# Side-chain preferences of a minibinder against a Spo0A homolog

The target was a stage 0 sporulation protein A (Spo0A) homolog from Eubacteriales, possibly a single domain of it: MQNLLIIEDNLIYSHFLVNSICKELNNIRLYSIVDTGKKALEILKKEKIDIIILDLKLPDISGIDIINYIEGNNLSQYYASIIVLTNEIDLLNQVINKKSVFTYSSKIDNINSFIDKVRELSKEKQDISLKNSIKEKISSELEYLGFDFSYIGTKYLYDCIYECYLSDTLYNINFSKHIYPILAKKYNKSQVLIKANIFQAIGQMYRTIDKDKLSTYFGYSLLDKPTTKEIIFTILQKIS

The starting design was a 77-residue minibinder: MSEDEKEFLKDLEEAFEEFKERAKNLKSSGGPEDLDELFEDFVEFAEELLDEYGDDDPEAKERLEEYKERFREFINQ

The predicted pose of the binder on its target:
């Protein structure tokens, strides 16, 4: 469930927006409607808000001041979280490129256009949350097996697992064509150097781990050190 | 020689040089068991490269055996 904050001093309009959003998007719940910037700042300091609908014209402070507060305090949890509601192009131009602003909408535009923008932000937030959860699971499995993240090969192995997770064609994946080029570009290293460091990390893990623990993890007796592919696909199975 | 075989041989040479650098470091600071372990790691890694290439090519297998022998000679110097 994603928390919605509406910062708008016209309560009739605010309730219209909430009813329209919640009718179309069942993964969003209203946290609050606030009619002043001071109330909005209090909430943003204390609570976790996922989606912010912000009118730039407020009775006490400007919505621009709220955006400047977020950016001036480096509140990165609110980056790309605000949909700005305004009919005033001069105010919009002051904030459209700020880190916290995802997009804008006119107050008099088609409500379906506004809901589509909320849907897009909601989807992006959900995708980020899922990706972070998978990254944590990958790290936990590698730590369980005794991989040491101080070794660069462990970091490469982590990235290979993550890239495989993102792939739509796991059963026919070609590491040399689909996975290692991504790492080679990311680290500015040859594929062979990446593979060699992963191989070393697996060797270090294998020499320190209890072999019964490792066989239980794989679900069969291992006679030799597992290959890179065996490690990756086993972890992917555990986190699926 | 095919383009795929040229790429395999390029990768094998690069791996050989990487493992040689590790061997040089081990000669200056490590023991002989560490070099034997490194040789085994190189052999296993080279065989994985061949498997990715397609291991039914007799010439690629012969070249791989040449690199194994060259590495063994290097660590025994």
């Amino acid at each position: 469930m994603q928390n919605l904050l509406i910062i708008e001093d016209n309560l009739i309009y605010s309730h219209f927006l909430v009813n329209s959003i919640c009718k179309e998007l069942n993964n969003i719940r209203l946290y609050s409607i606030v009619d002043t910037g001071k109330k909005a700042l209090e909430i943003l300091k204390k609570e976790k808000i996922d989606i912010i609908i912000l009118d730039l014209k407020l009775p006490d402070i400007s919505g621009i001041d709220i955006i400047n507060y977020i950016e001036g305090n480096n509140l990165s949890q609110y980056y790309a979280s605000i949909i700005v509601l305004t009919n005033e192009i001069d105010l919009l131009n002051q904030v459209i490129n700020k880190k916290s602003v995802f997009t804008y909408s006119s107050k008099i535009d088609n409500i379906n256009s506004f809901i589509d923008k909320v849907r897009e932000l909601s989807k992006e937030k959900q995708d980020i949350s899922l990706k972070n959860s998978i990254k944590e699971k990958i790290s936990s499995e590698l730590e369980y097996l005794g991989f040491d993240f101080s070794y660069i090969g462990t970091k490469y192995l982590y990235d290979c697992i993550y890239e495989c997770y993102l792939s739509d064609t796991l059963y026919n994946i070609n590491f040399s064509k689909h996975i290692y080029p991504i790492l080679a570009k990311k680290y500015n290293k040859s594929q062979v150097l990446i593979k060699a460091n992963i191989f070393q990390a697996i060797g270090q893990m294998y020499r320190t781990i209890d072999k019964d623990k490792l066989s239980t993890y794989f679900g069969y007796s291992l006679l030799d050190k597992p290959t890179t592919k065996e490690i990756i696909f086993t972890i992917l199975q555990k986190i699926s | 020689m095919s383009e795929d075989e040229k790429e395999f041989l390029k990768d094998l040479e690069e791996a050989f040089e990487e493992f040689k650098e590790r061997a040089k470091n081990l000669k200056s600071s490590g023991g002989p068991e560490d070099l034997d372990e490194l040789f085994e790691d190189f052999v296993e890694f080279a065989e994985e490269l061949l498997d990715e290439y397609g291991d039914d090519d007799p010439e690629a297998k012969e070249r791989l055996e040449e690199y194994k022998e060259r590495f063994r000679e290097f660590i025994n110097q």

The site comprised the target's helical residues V192, L193, K195, A196, N197, F199, Q200 and R207, together with S190 and K225 in loops. From binder helix 1, D11 and E14 lay against target V192, E14 hydrogen-bonded to S190, and E18 touched L193. From helix 2, F45 rested on target V192, K195, A196 and F199. Around it, binder E37 formed a salt bridge with R207, D41 and E44 with K225, and E52 with K195.

All structures and binding effects described here were computed, and however plausible, none was measured. Each mutant was made from, and compared with, the best design up to that point, called the template.

## Helix 2 from R207 to the nonpolar patch

The replacement E37Q gave a predicted gain, and the mutant became the template. The binder's glutamate had both lain against target R207 and formed a salt bridge with it, whereas glutamine kept only the packing. Why losing an ion pair should be favorable was not obvious. Binder D41 paired with R207 in the new template, so neutralizing position 37 may have left the arginine to a neighbor while easing the crowding of acidic groups on helix 2.

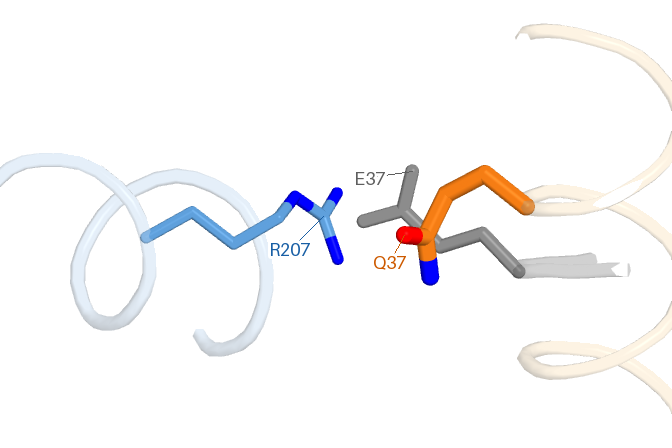
E37Q beside target R207, with the old side chain in gray, the new one in orange and the target's residues in blue. Only one of the repeated predictions is pictured each time, with dashes for its possible hydrogen bonds; only those that persist from model to model count as bonds in the text.

F45A was expected to hurt severely. The binder's phenylalanine had spanned target V192, A196, F199 and the K195 side chain, and with alanine the complex could no longer be modelled reliably. A methyl group presumably left most of this largely nonpolar patch uncovered.

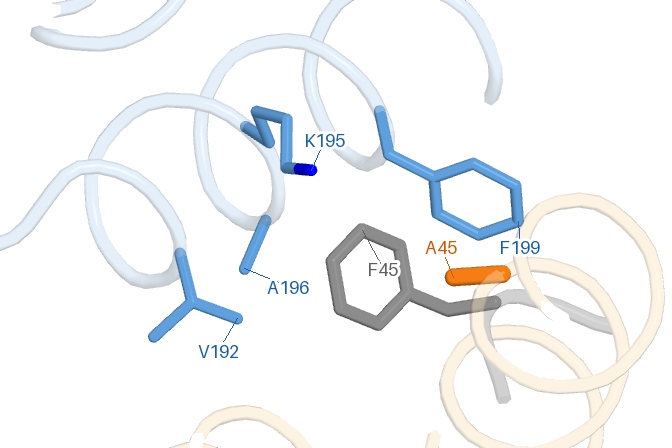
F45A laid onto the earlier design's pose, with target V192, K195, A196 and F199.

For A15D+D41E the result was a large predicted loss. Binder A15 had only grazed target V192, D41 had paired with R207, and the mutant had no dependable placement. A charge beside the valine could have been costly to bury, or the longer acid at 41 could have fitted poorly, but the two effects were not separable.

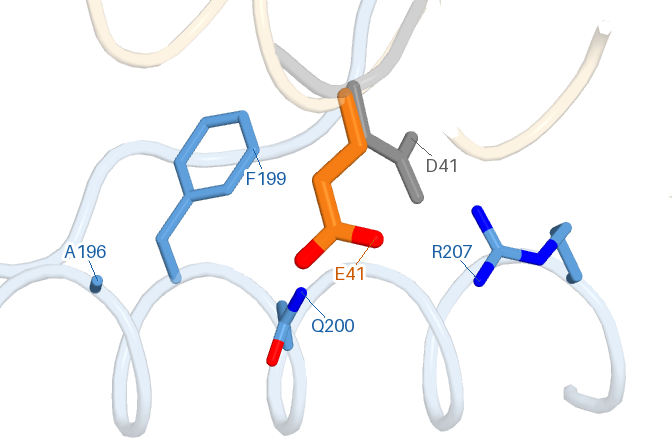
D41E laid onto the earlier design's pose, with target A196, F199, Q200 and R207.

## Around Q200 and R207

F19Y+R22L produced a large predicted gain and was carried forward. Binder F19 had lain against target Q200, and tyrosine preserved that contact while adding a hydrogen bond, as its hydroxyl suits a glutamine amide. R22 had lacked a steady partner on the target, while leucine lightly brushed N197 and Q200. Binder D41 also came to rest against Q200. The new hydrogen bond was an attractive explanation, although neither replacement was tested alone.

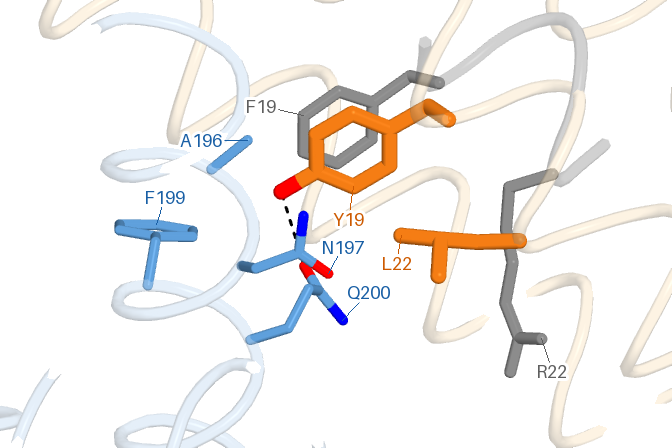
F19Y+R22L with target A196, N197, F199 and Q200.

D41E+F45L was expected to hurt considerably. In the template, binder D41 packed against and hydrogen-bonded to target Q200 while pairing with R207, and F45 covered the nonpolar patch. No trustworthy arrangement emerged for the mutant. Glutamate retained the charge and leucine the hydrophobicity, which suggested that length or shape mattered at one or both positions. D41E had now appeared in two unfavorable pairs, each time with a partner that could have been responsible.

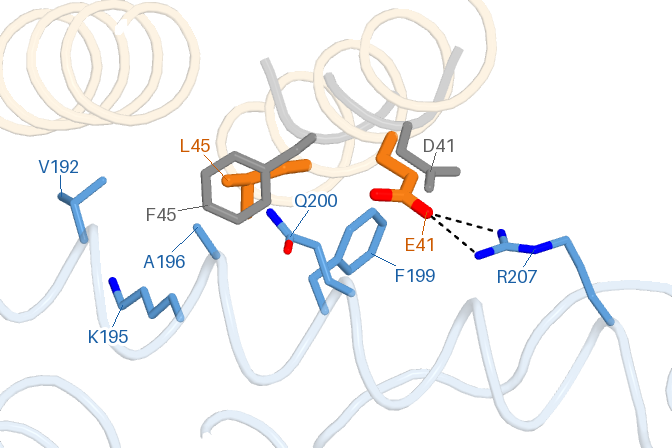
D41E+F45L with target V192, K195, A196, F199, Q200 and R207.

A large predicted loss followed from Q37L. The binder's glutamine had lain along target R207, and leucine left the binding mode uncertain. Since both glutamate and glutamine had supported a complex, the position seemed to need a polar tip beside the arginine, with a neutral one preferred.

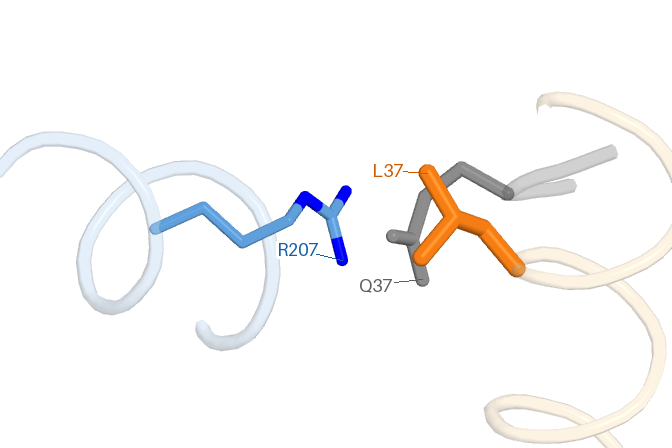
Q37L beside target R207.

## The margins of helix 2

D34E left predicted binding essentially unchanged, and the template was retained. Neither aspartate nor glutamate at this binder position touched the target consistently, so the extra methylene probably just extended into solvent.

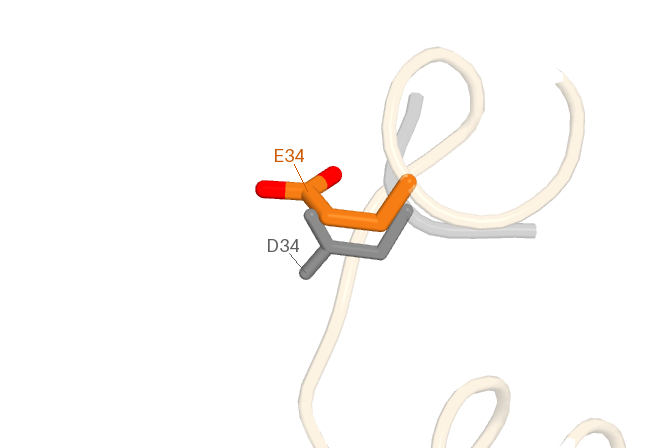
D34E, with no target residue close enough to be drawn.

With F42H+E44A came a large predicted loss. Binder F42 had made no persistent contact with the target, whereas E44 had packed against F199 and paired with K225. The mutant could not be placed with confidence. Alanine was too short for either role of E44, but histidine might also have disturbed the binder's own hydrophobic packing, so the cause remained open.

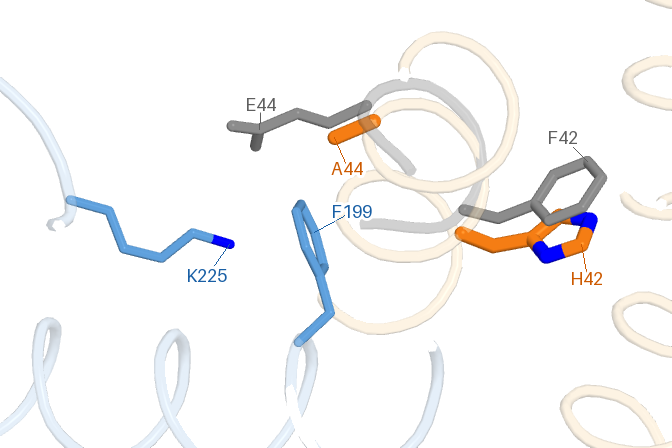
F42H+E44A with target F199 and K225.

## The target helix from V192 to N197

E18Y was expected to help, and it was incorporated into the template. The binder's glutamate had touched target L193 and hydrogen-bonded to N197. Tyrosine kept both interactions and extended the packing to A196 and N197. Elsewhere, binder E14 gained contact with L193, and L49 with V192. A ring bearing a hydroxyl appeared well matched to this surface, where nonpolar side chains adjoin an amide.

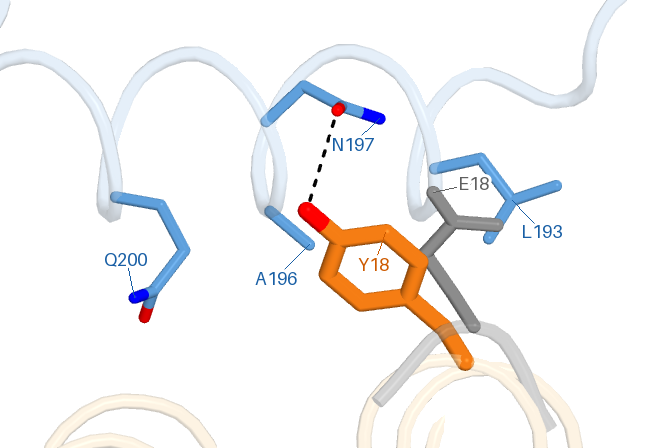
E18Y with target L193, A196, N197 and Q200.

L22F+L49Y resulted in a large predicted loss. Binder residue 22 lay against target Q200 as either leucine or phenylalanine, and tyrosine at 49 kept the leucine's contact with V192 while also reaching K195. These contacts did not explain the outcome. One or both rings may have been too bulky, and touching more of the target was evidently no guarantee of improvement.

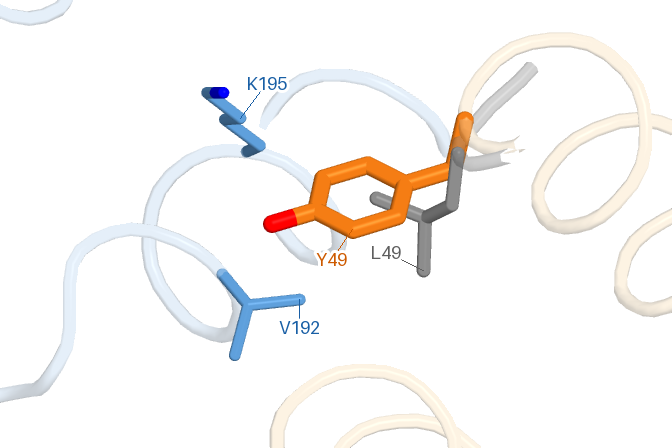
L49Y with target V192 and K195.

A15P was expected to hurt badly. Where the binder's alanine had skimmed target V192, proline pressed against A196. Binder Y18 left L193 and A196 and instead packed against and hydrogen-bonded to Q200, while E14 lost its packing on V192. Proline lacks the backbone NH needed within a helix, so a distortion of helix 1 was a likely source of this rearrangement.

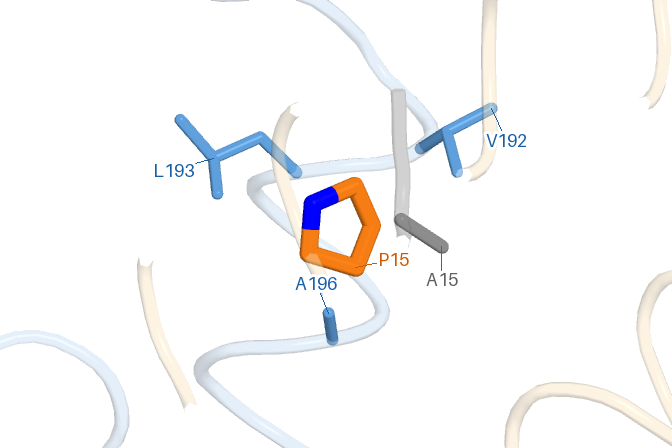
A15P with target V192, L193 and A196.

Predicted binding hardly moved with L49V, which was not adopted. The shorter binder side chain only just reached target V192, against which leucine had packed. Binder Y18 picked up contact with Q200, and E14 lost contact with L193. Close packing from position 49 thus seemed dispensable.

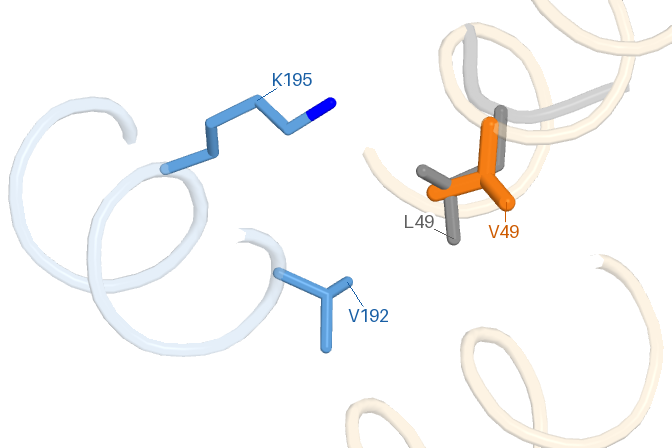
L49V with target V192 and K195.

## F199 and the D224–K225 loop

E44D+E48R brought neither a clear predicted gain nor a loss, and the template stood. Both binder positions continued to lie against target F199. Aspartate at 44 preserved the salt bridge to K225 but sat near the like charge of D224, while arginine at 48 formed a new salt bridge with D224. The attraction and repulsion may have cancelled, or both may have counted for little in an exposed location.

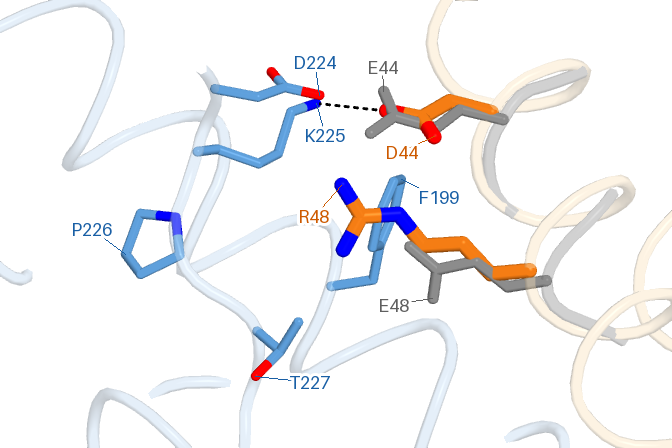
E44D+E48R with target F199, D224, K225, P226 and T227.

F45Q carried a large predicted loss. The binder's glutamine still touched target F199 and hydrogen-bonded to the backbone of V192, but it gave up the ring's packing on V192, K195 and A196. Binder Y19 lost its hydrogen bond and packing with Q200, and Y18 no longer packed against N197. New contacts of binder Y19 with A196, D41 with K225 and E52 with S176 did not compensate. As with alanine, the likely deficit was the absence of a broad nonpolar face over the patch.

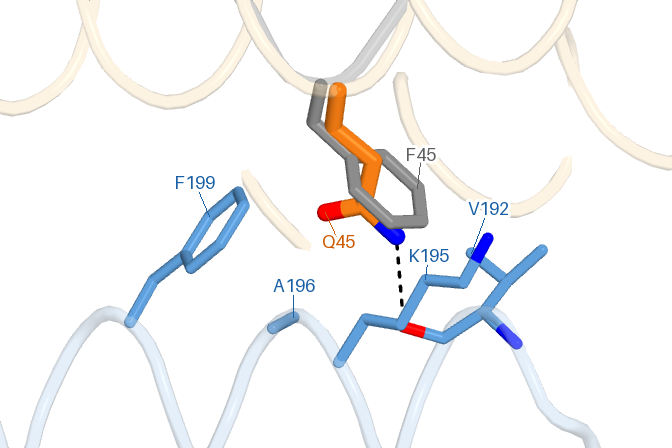
F45Q with target V192, K195, A196 and F199, the old binder laid onto the new pose.

The charge reversal E44K was expected to make little difference, and it was not kept. The binder's lysine lay against target F199 as glutamate had, and exchanged the salt bridge to K225 for one to D224. With opposite charges side by side, this loop could apparently accommodate either sign.

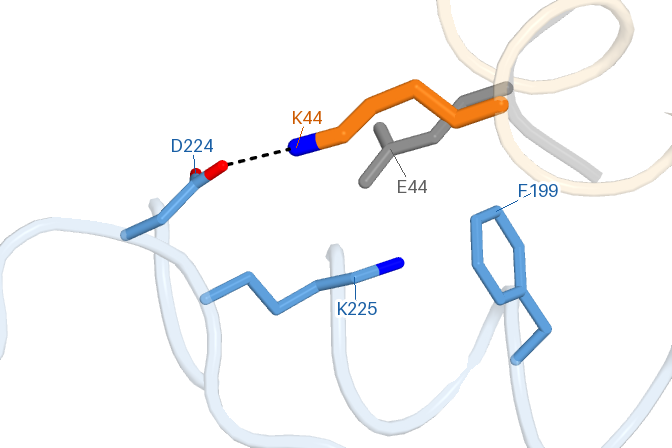
E44K with target F199, D224 and K225.

## What the target asks of a binder

The best design was E18Y+F19Y+R22L+E37Q, which had a confidently modelled interface and a large predicted gain over the start: MSEDEKEFLKDLEEAFEYYKELAKNLKSSGGPEDLDQLFEDFVEFAEELLDEYGDDDPEAKERLEEYKERFREFINQ

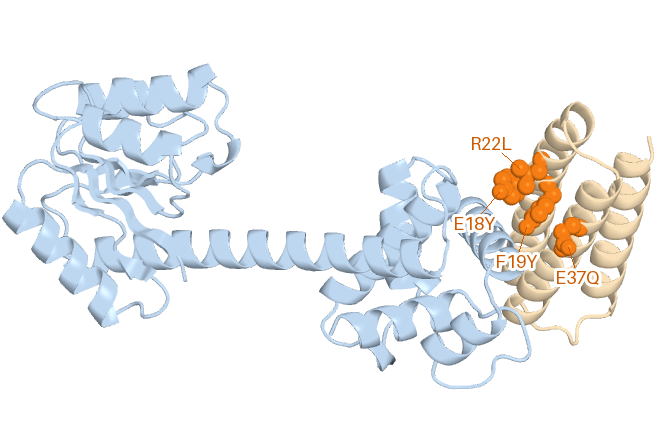
The whole final complex, with the target in pale blue, the binder in pale orange and the side chains that differ from the start as orange spheres.

The predictions favored an interface built around phenylalanine at binder position 45, covering target V192, K195, A196 and F199. On helix 1 they favored tyrosine at 18, combining packing on L193 and A196 with a hydrogen bond to N197, and the pair of tyrosine at 19 and leucine at 22 against Q200. Beside target R207, neutral, polar glutamine was preferred at binder position 37. Aspartate at 41 linked R207 and Q200, though its necessity was never isolated.

The periphery was more permissive in the models. Binder position 44 accepted either charge while packing on target F199, position 49 accepted leucine or valine, and position 34 accepted either acid. Binder D11, E14 and E52 bordered the site but were not varied.

The predictions argued against a small or polar residue at binder position 45, leucine at 37 and proline at 15. They also disfavored A15D+D41E, D41E+F45L, F42H+E44A and L22F+L49Y, but only as combinations. Overall, they favored aromatic cover of the target's nonpolar surface and hydrogen bonds to its amides over additional salt bridges at the rim.